Client: My target has a tyrosine sitting on a helix, beside glutamine and glutamate, and an antibody Fv is meant to cover it. The target is the single-stranded DNA-binding protein from Salinibacter ruber.
Target sequence: MPNRSINRNTFIGNLGDTPELTRVSENSVVCNFPLALDDSYEKNGETVEQTVWVEIEAWGKLGEICEQYLDRGSQVYIEGKLVSSTWEDEHGQTRKDLSVRAQEVQFLDSPGDAGGDGAMRQSDPAPEPTSQASGGQDDTFEPDDDLPF
Starting Fv, heavy chain (HC) and light chain (LC): VH: QVQLVQSGGEVKKPGASVKVSCKASGYTFRNYAISWVRQAPGQGLEWMGWIIPIRGRTKYAQKVQGRVSMTIDTHTSTANMELRSLRSDDTAVYYCAKESFTLTVDADYLGLDVWGQGTTVTVSS VL: DVVMTQSPLSLPVTLGQPASISCRSSQSLDHSVRGNGLSWFQQRPGQSPRRLIYKISSRASGVPDRFSGSGSGTDFTLKISRVEAEDVGVYYCMQNVQYPYTFGGGTKVEIK

Computed backbone of the complex, before any changes:
Amino acid sequence: MPNRSINRNTFIGNLGDTPELTRVSENSVVCNFPLALDDSYEKNGETVEQTVWVEIEAWGKLGEICEQYLDRGSQVYIEGKLVSSTWEDEHGQTRKDLSVRAQEVQFLDSPGDAGGDGAMRQSDPAPEPTSQASGGQDDTFEPDDDLPF
Amino acid sequence: QVQLVQSGGEVKKPGASVKVSCKASGYTFRNYAISWVRQAPGQGLEWMGWIIPIRGRTKYAQKVQGRVSMTIDTHTSTANMELRSLRSDDTAVYYCAKESFTLTVDADYLGLDVWGQGTTVTVSS
Amino acid sequence: DVVMTQSPLSLPVTLGQPASISCRSSQSLDHSVRGNGLSWFQQRPGQSPRRLIYKISSRASGVPDRFSGSGSGTDFTLKISRVEAEDVGVYYCMQNVQYPYTFGGGTKVEIK
Repeated sequence: MPNRSINRNTFIGNLGDTPELTRVSENSVVCNFPLALDDSYEKNGETVEQTVWVEIEAWGKLGEICEQYLDRGSQVYIEGKLVSSTWEDEHGQTRKDLSVRAQEVQFLDSPGDAGGDGAMRQSDPAPEPTSQASGGQDDTFEPDDDLPF
Repeated sequence: QVQLVQSGGEVKKPGASVKVSCKASGYTFRNYAISWVRQAPGQGLEWMGWIIPIRGRTKYAQKVQGRVSMTIDTHTSTANMELRSLRSDDTAVYYCAKESFTLTVDADYLGLDVWGQGTTVTVSS
Repeated sequence: DVVMTQSPLSLPVTLGQPASISCRSSQSLDHSVRGNGLSWFQQRPGQSPRRLIYKISSRASGVPDRFSGSGSGTDFTLKISRVEAEDVGVYYCMQNVQYPYTFGGGTKVEIK
């Protein structure tokens, strides 16, 4: 009798850092980036800022496109499955990393994020890094029950 | 349907600048790069670079690096290409073209799927 | 830069006969991640280019099945099984495996 599990994860969040593309083998690349999920709430009339971080991995051409199109602060929808890796540290202790392997990505950034109205991007032989990112839109869901709402 | 509609032709003197616009419709503009390709009279096609609307990230061909600027107006779904310090050998038809790809585990690059009608730029004294 | 070389430069063809256009790259386009980045375009007189083939052999939507692409490595071919009057124009190959994207010099197809 086969055992069946549901391993489907969906997120909307903002990249916490520039995506990093890594060649794993001759035929394989992976793009990694941290995704920030806003988990802020109100307590006694004040906002308590809280962020849940999810490590995203996107393989192959999907990963290349993500590395090419996304940057720190980009807002994305991610659909994927939770994956884990286990490794032994220098002290012989077992460690476990969790990430979400992307199966679908949607780019959600708002129009105009690239420097405002009518902005021109200068280009030169040594492009200057742009460290500013336009913010995403926060959604004020109230968590309740154990339903995904 | 996907369309790219470009601005009208222009006549310029050497040393001037030209700005060609490309208005997109029929797809989610911010999700796909716009490439610029030019064609001198009686000659082949030369890729100039692309701009990715979502972040304004650009990649320019080395041959035009330093003279070209590509920008995006997301409010109007318009890509712009400006070429400065014009020379007579910049006389060409300038095309914008939409890049194409998919964003699933079967992601793939699909090339330049839709082209604008072209904008003739003539540089003469 | 990857140089794309097309042959022939001019291809006069009798209506209803096959045509074959060669495109050769100066470097292998077999990229382990970005492979298949070879496209073919048609430019009819007075018009902008139109994508015919992408990923070496995939026909774009609305392109008749008389057009086919093949090849690998450095050697690629566009075939028209039966040339029609509307096929007159210049055909270009393009690679987008490496920057800058580069085009072949073009093959002008004419009716004899």

Consultant: That tyrosine is Y69, and numbering simply runs along each chain. In the starting model, HC I52 and F101 lie against it and A33 gives it a backbone hydrogen bond. Nobody has measured any of this: the structures and the binding verdicts alike are predictions.

Client: The first candidate combines HC A33P, HC R57K and LC H31N. What do the old residues do?

Consultant: A33 makes that backbone bond, the R57 side chain hydrogen-bonds to the backbone of target E67 and Q68, and LC H31 has no steady contact. Predicted affinity decreases, so the starting design remains the running best. The variant has no trustworthy modelled pose. Proline's rigidity may disturb the backbone at 33, but the three changes can't be separated.

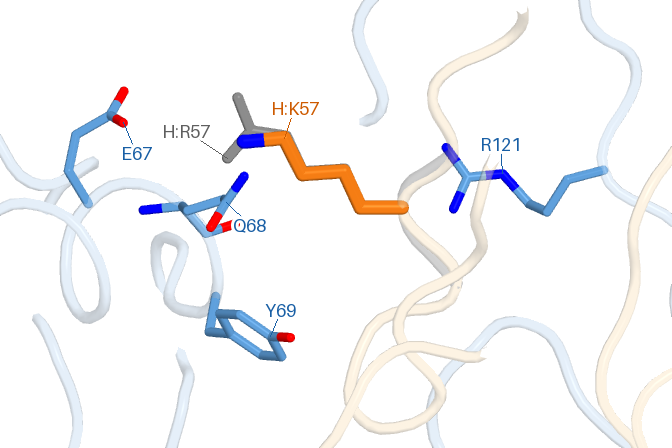
HC R57K laid onto the earlier pose, near target E67, Q68 and Y69; the old side chain is gray, the new one orange and the target blue. In every panel, a dashed line is a polar contact in that particular model; a bond that most other predictions lack is treated as absent in the text.

Client: Next, HC V105L, HC D108Q and LC V33M together?

Consultant: V105 pairs backbone to backbone with target Q103 and touches its side chain. D108 forms a salt bridge with K61, and LC V33 nestles against V29, K61 and E64. This candidate is inferior by the score, and the running best stays. Its pose is unreliable too. Glutamine has no charge to offer K61, a plausible part of the loss, though the blame may be shared.

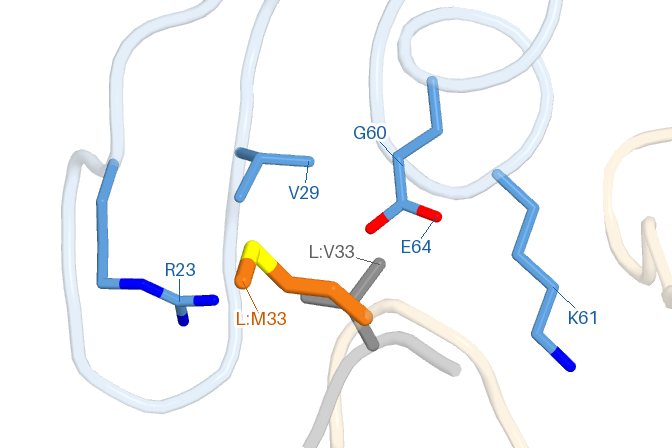
LC V33M laid onto the earlier pose, near target V29, K61 and E64.

Client: And HC A33L on its own?

Consultant: Here only the alanine that bonds to Y69 through its backbone is replaced. The candidate is predicted to bind more weakly and is set aside. No dependable pose shows the new contacts, but leucine is much bulkier than alanine, so crowding near Y69 is a reasonable inference.

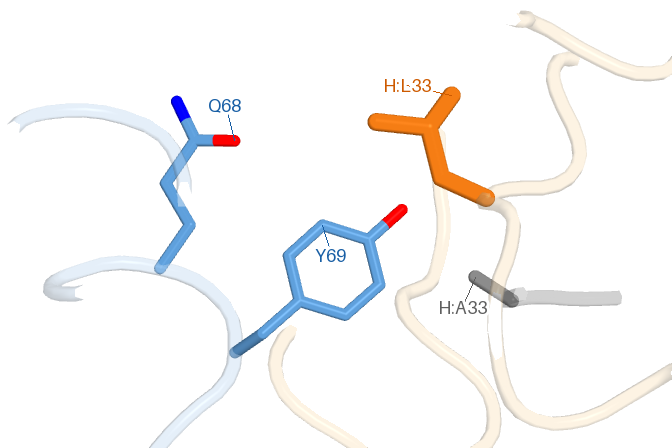
HC A33L beside target Q68 and Y69.

Client: What about HC I52L, T102I and T104V in one candidate?

Consultant: I52 rests on Q68 and Y69; T102 grazes I65, and T104 grazes L62 and Q103. Predicted binding is far weaker, leaving the running best unchanged. With no reliable pose, the contacts can't explain the size of the drop or say which change matters most.

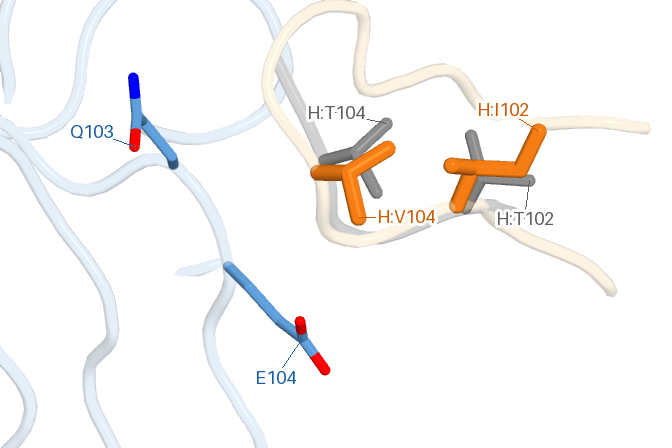
HC T102I and T104V near target Q103 and E104.

Client: Now HC R55N, a long charged side chain exchanged for a short polar one?

Consultant: R55 only brushes Y69. With asparagine, predicted affinity increases, and N55 is carried forward. Its side chain now hydrogen-bonds to the backbone of Q68 and to D71, while LC R34 loses its packing against E64 as the pose shifts. A compact polar group probably suits this polar spot.

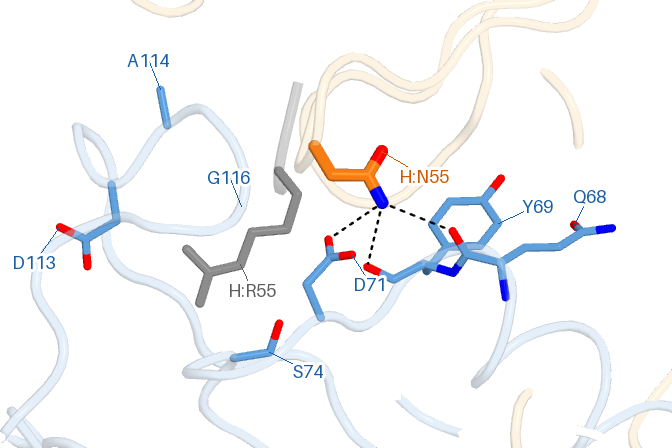
HC R55N near target Q68, Y69 and D71.

Client: On that background, LC H31D?

Consultant: H31 lightly touches target E26 and N27. The candidate is superior by the score, so D31 joins N55 in the running best. Yet D31 makes the same light contacts, and an acid near E26 is not an obvious gain. The contacts don't explain the improvement.

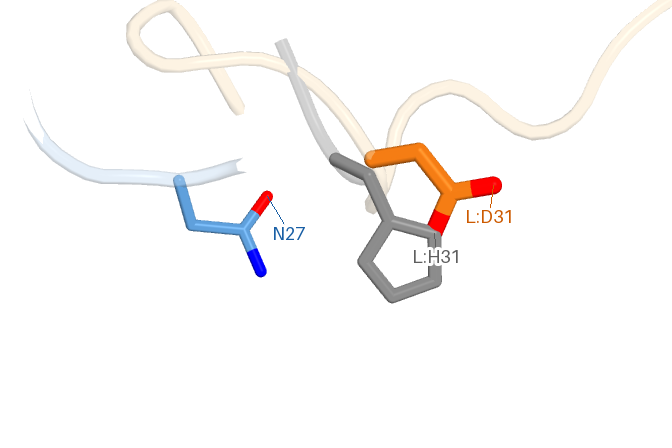
LC H31D near target N27.

Client: HC R30T next?

Consultant: R30 lies along D109. Predicted binding is about the same, and R30 stays. T30 moves to P111, joined there by HC T74, but I54 loses its contact with Y69 and N55 its bond to the Y69 backbone. Those gains and losses may roughly cancel.

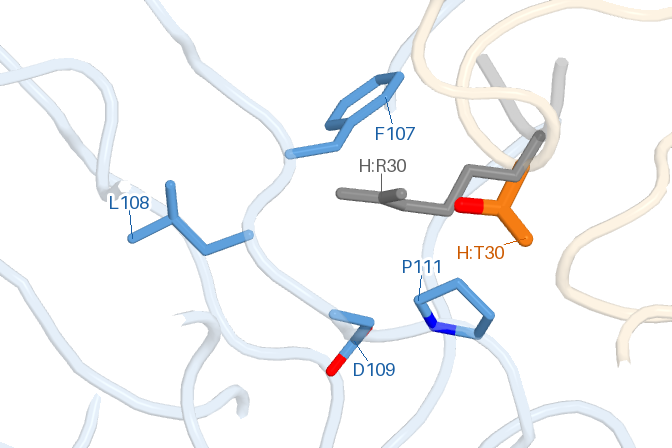
HC R30T near target F107, D109 and P111.

Client: Then HC L103P, LC D31G and LC G35L together?

Consultant: L103 fills a greasy patch of L62, I65, V105 and F107 and pairs with the V105 backbone. LC D31 grazes E26 and N27, and LC G35 bonds to K61 through its backbone. This candidate is predicted to bind far more weakly and is dropped. P103 has no steady contact, G31 merely grazes R23, and L35's backbone bonds to E64 instead. HC N55 and Y109 also lose their bonds to D71 and E64. Losing leucine's hydrophobic contact likely hurts, although three changes share the result.

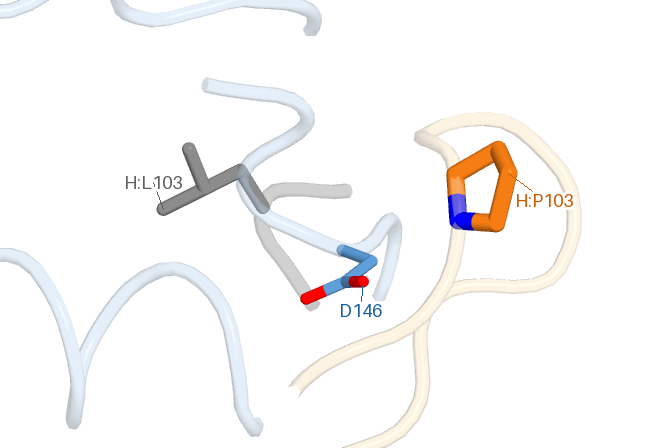
HC L103P with the old binder laid onto the new pose, near target D146.

Client: Does HC N55S keep what asparagine does?

Consultant: N55 bonds to the backbone of Q68 and Y69, and to D71. With serine, predicted affinity decreases, so N55 stays. S55 only skims Y69, and R30 lets go of D109. Serine is polar but shorter, so it may simply not reach.

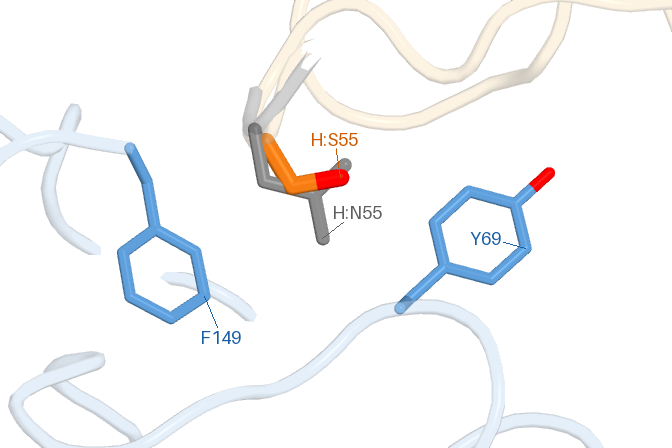
HC N55S with the old binder laid onto the new pose, near target Y69.

Client: HC Y32R, HC V105E and LC D30L?

Consultant: Y32 slightly touches Y69, V105 has its backbone pairing and side-chain contact with Q103, and LC D30 touches nothing steadily. Predicted binding is stronger, and all three changes are carried forward. The listed contacts at these positions stay the same, so they neither explain the gain nor show which change earns it.

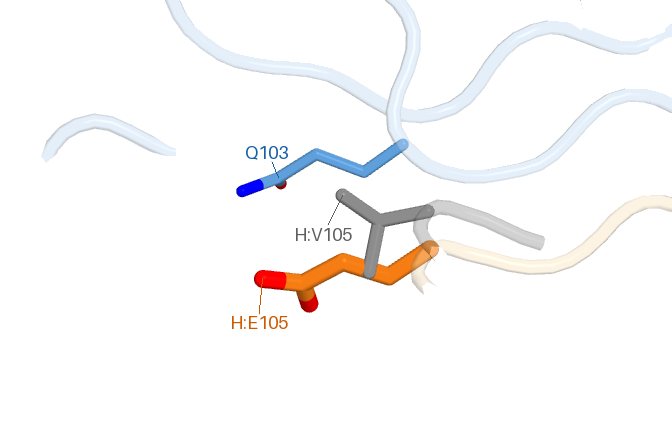
HC V105E with the old binder laid onto the new pose, near target Q103.

Client: HC F101N, then?

Consultant: F101 spreads over I65, Y69 and F107. The candidate is far inferior by the score, and F101 remains. N101 keeps only I65. A small polar side chain is likely a poor substitute for an aromatic ring among hydrophobic neighbors.

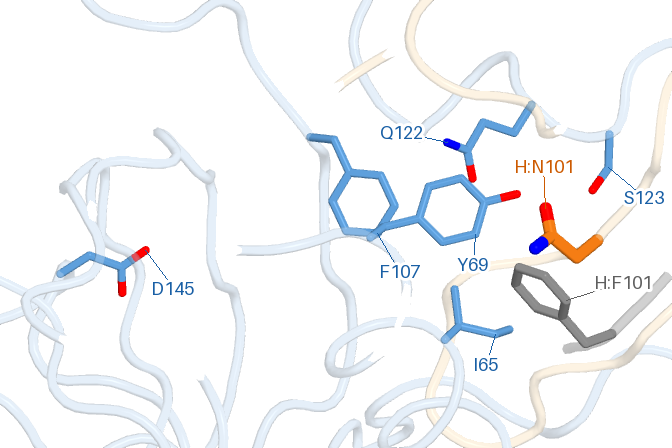
HC F101N near target I65, Y69 and F107.

Client: LC S61Y, at the edge?

Consultant: S61 has no steady target contact. Predicted affinity is essentially unchanged, and serine stays. Y61 finds no steady contact either, which fits the flat result.

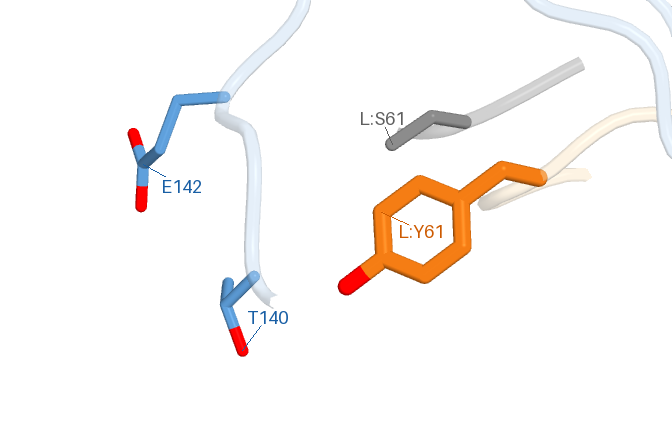
LC S61Y near target T140 and E142.

Client: LC L30I?

Consultant: L30, which arrived with Y32R and E105, touches nothing steadily. The candidate scores level with the running best, which keeps leucine. I30 is equally remote from the target, and the two side chains are alike in size and greasiness.

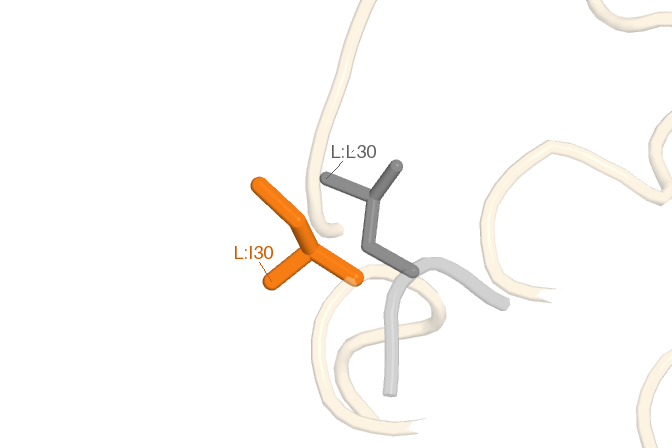
LC L30I, with no target residue close enough to be drawn.

Client: HC I52T, HC R57Y and LC Y99F as one candidate?

Consultant: I52 covers Q68 and Y69, R57 bonds to the E67 backbone and forms a salt bridge with its side chain, and LC Y99 grazes Q68. Predicted binding is much weaker, and nothing is carried forward. T52 just grazes Y69, Y57 and F99 have no steady contact, and N55 loses D71. Tyrosine can't replace arginine's positive charge opposite E67, a likely contributor among three.

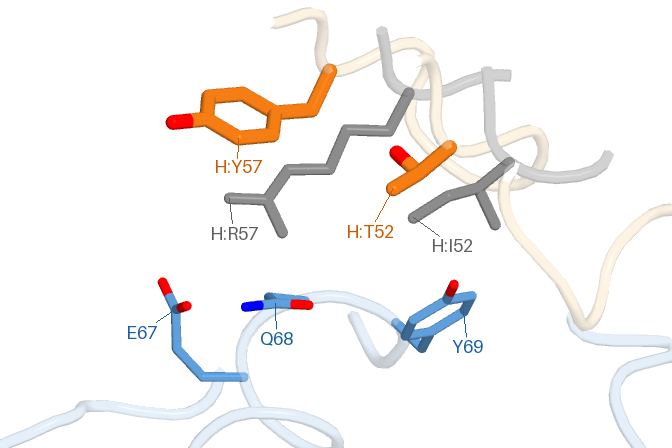
HC I52T and R57Y near target E67, Q68 and Y69.

Client: HC I52V, HC D108K and LC N36Q?

Consultant: I52 has the same contacts as before, D108 holds its salt bridge with K61, and LC N36 has no steady contact. This candidate is predicted to bind far more weakly, so the running best stands. There is no reliable pose, but a lysine facing K61 should repel it. The share due to I52V or N36Q is unknown.

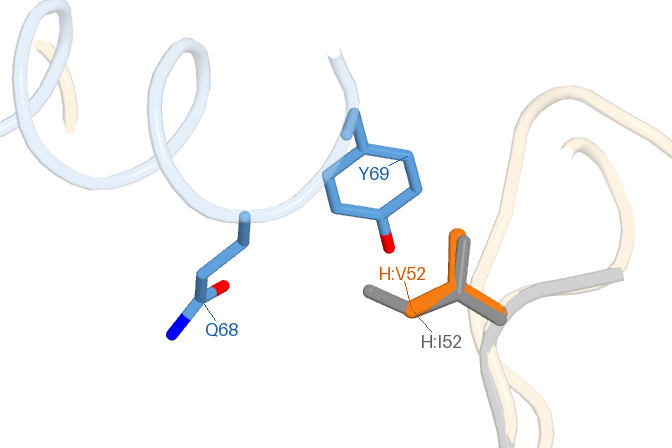
HC I52V laid onto the earlier pose, near target Q68 and Y69.

Client: And HC R30L, I54V and E105S together?

Consultant: The R30 side chain bonds to the D109 backbone, I54 leans on Y69, and E105 has its backbone pairing and side-chain contact with Q103. Predicted affinity increases, and all three changes enter the running best. L30 now sits against S110 and P111, V54 keeps Y69, and S105 keeps the backbone pairing alone. LC S32 gains a backbone bond to N27, while HC A107 loses K61. Leucine's fit beside proline may help, but the changes are not isolated.

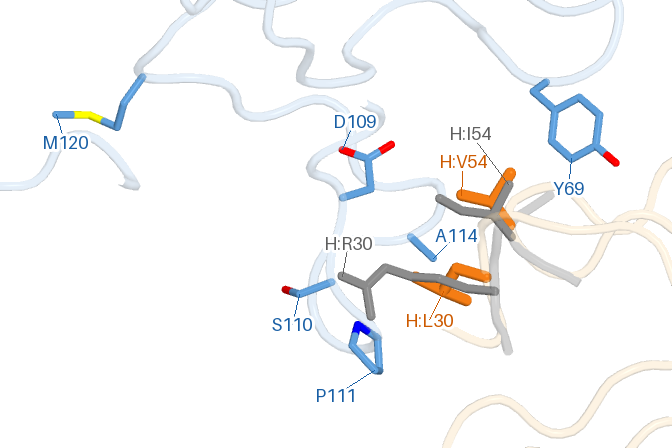
HC R30L and I54V near target Y69, D109, S110 and P111.

Client: So which design is the overall best?

Consultant: This last one, predicted to bind far more tightly than the start. It carries HC R30L, Y32R, I54V, R55N and V105S, with LC D30L and H31D.
Final design: VH: QVQLVQSGGEVKKPGASVKVSCKASGYTFLNRAISWVRQAPGQGLEWMGWIIPVNGRTKYAQKVQGRVSMTIDTHTSTANMELRSLRSDDTAVYYCAKESFTLTSDADYLGLDVWGQGTTVTVSS VL: DVVMTQSPLSLPVTLGQPASISCRSSQSLLDSVRGNGLSWFQQRPGQSPRRLIYKISSRASGVPDRFSGSGSGTDFTLKISRVEAEDVGVYYCMQNVQYPYTFGGGTKVEIK

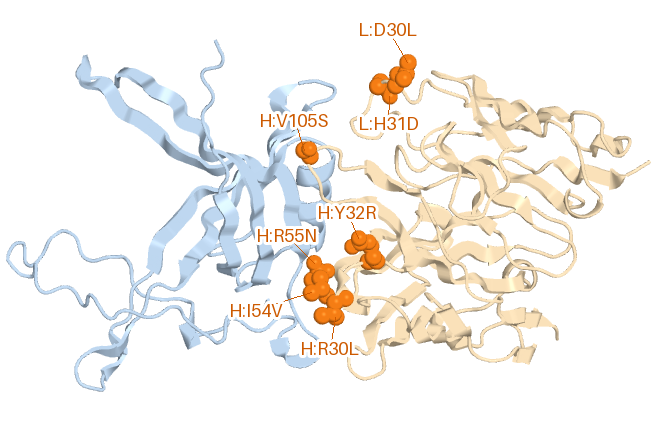
The whole final complex, with the target pale blue, the binder pale orange and the side chains that differ from the start shown as orange spheres.

Client: What does this target want from a binder?

Consultant: The predictions favor a hydrophobic center with polar and charged contacts around it. HC F101 should stay aromatic over I65, Y69 and F107; asparagine there costs a lot. L103 suits the patch of L62, I65, V105 and F107, and proline looks risky, though it is tested only in company. I52 seems best kept, since leucine, threonine and valine all appear in much weaker candidates, never alone.

At HC 33, keep alanine: leucine alone does worse, and proline does worse in a group. At 55, asparagine beats both arginine and serine. Keep an acid at 108 for K61 and arginine at 57 for E67, with the caution that their replacements are tested only in groups. Y109, LC V33 and LC R34 meet the K61 and E64 region in the final model, but no single change tests them.

HC 105 seems tolerant, as its backbone pairing with Q103 survives glutamate and serine. At HC 30, threonine matches arginine, and leucine belongs to a stronger trio. LC D31 helps for reasons the contacts don't show, while LC 30 and 61 touch nothing steadily, and the single swaps there change little. Above all, avoid polar side chains in the greasy center, bulk at HC 33 and a positive charge facing K61.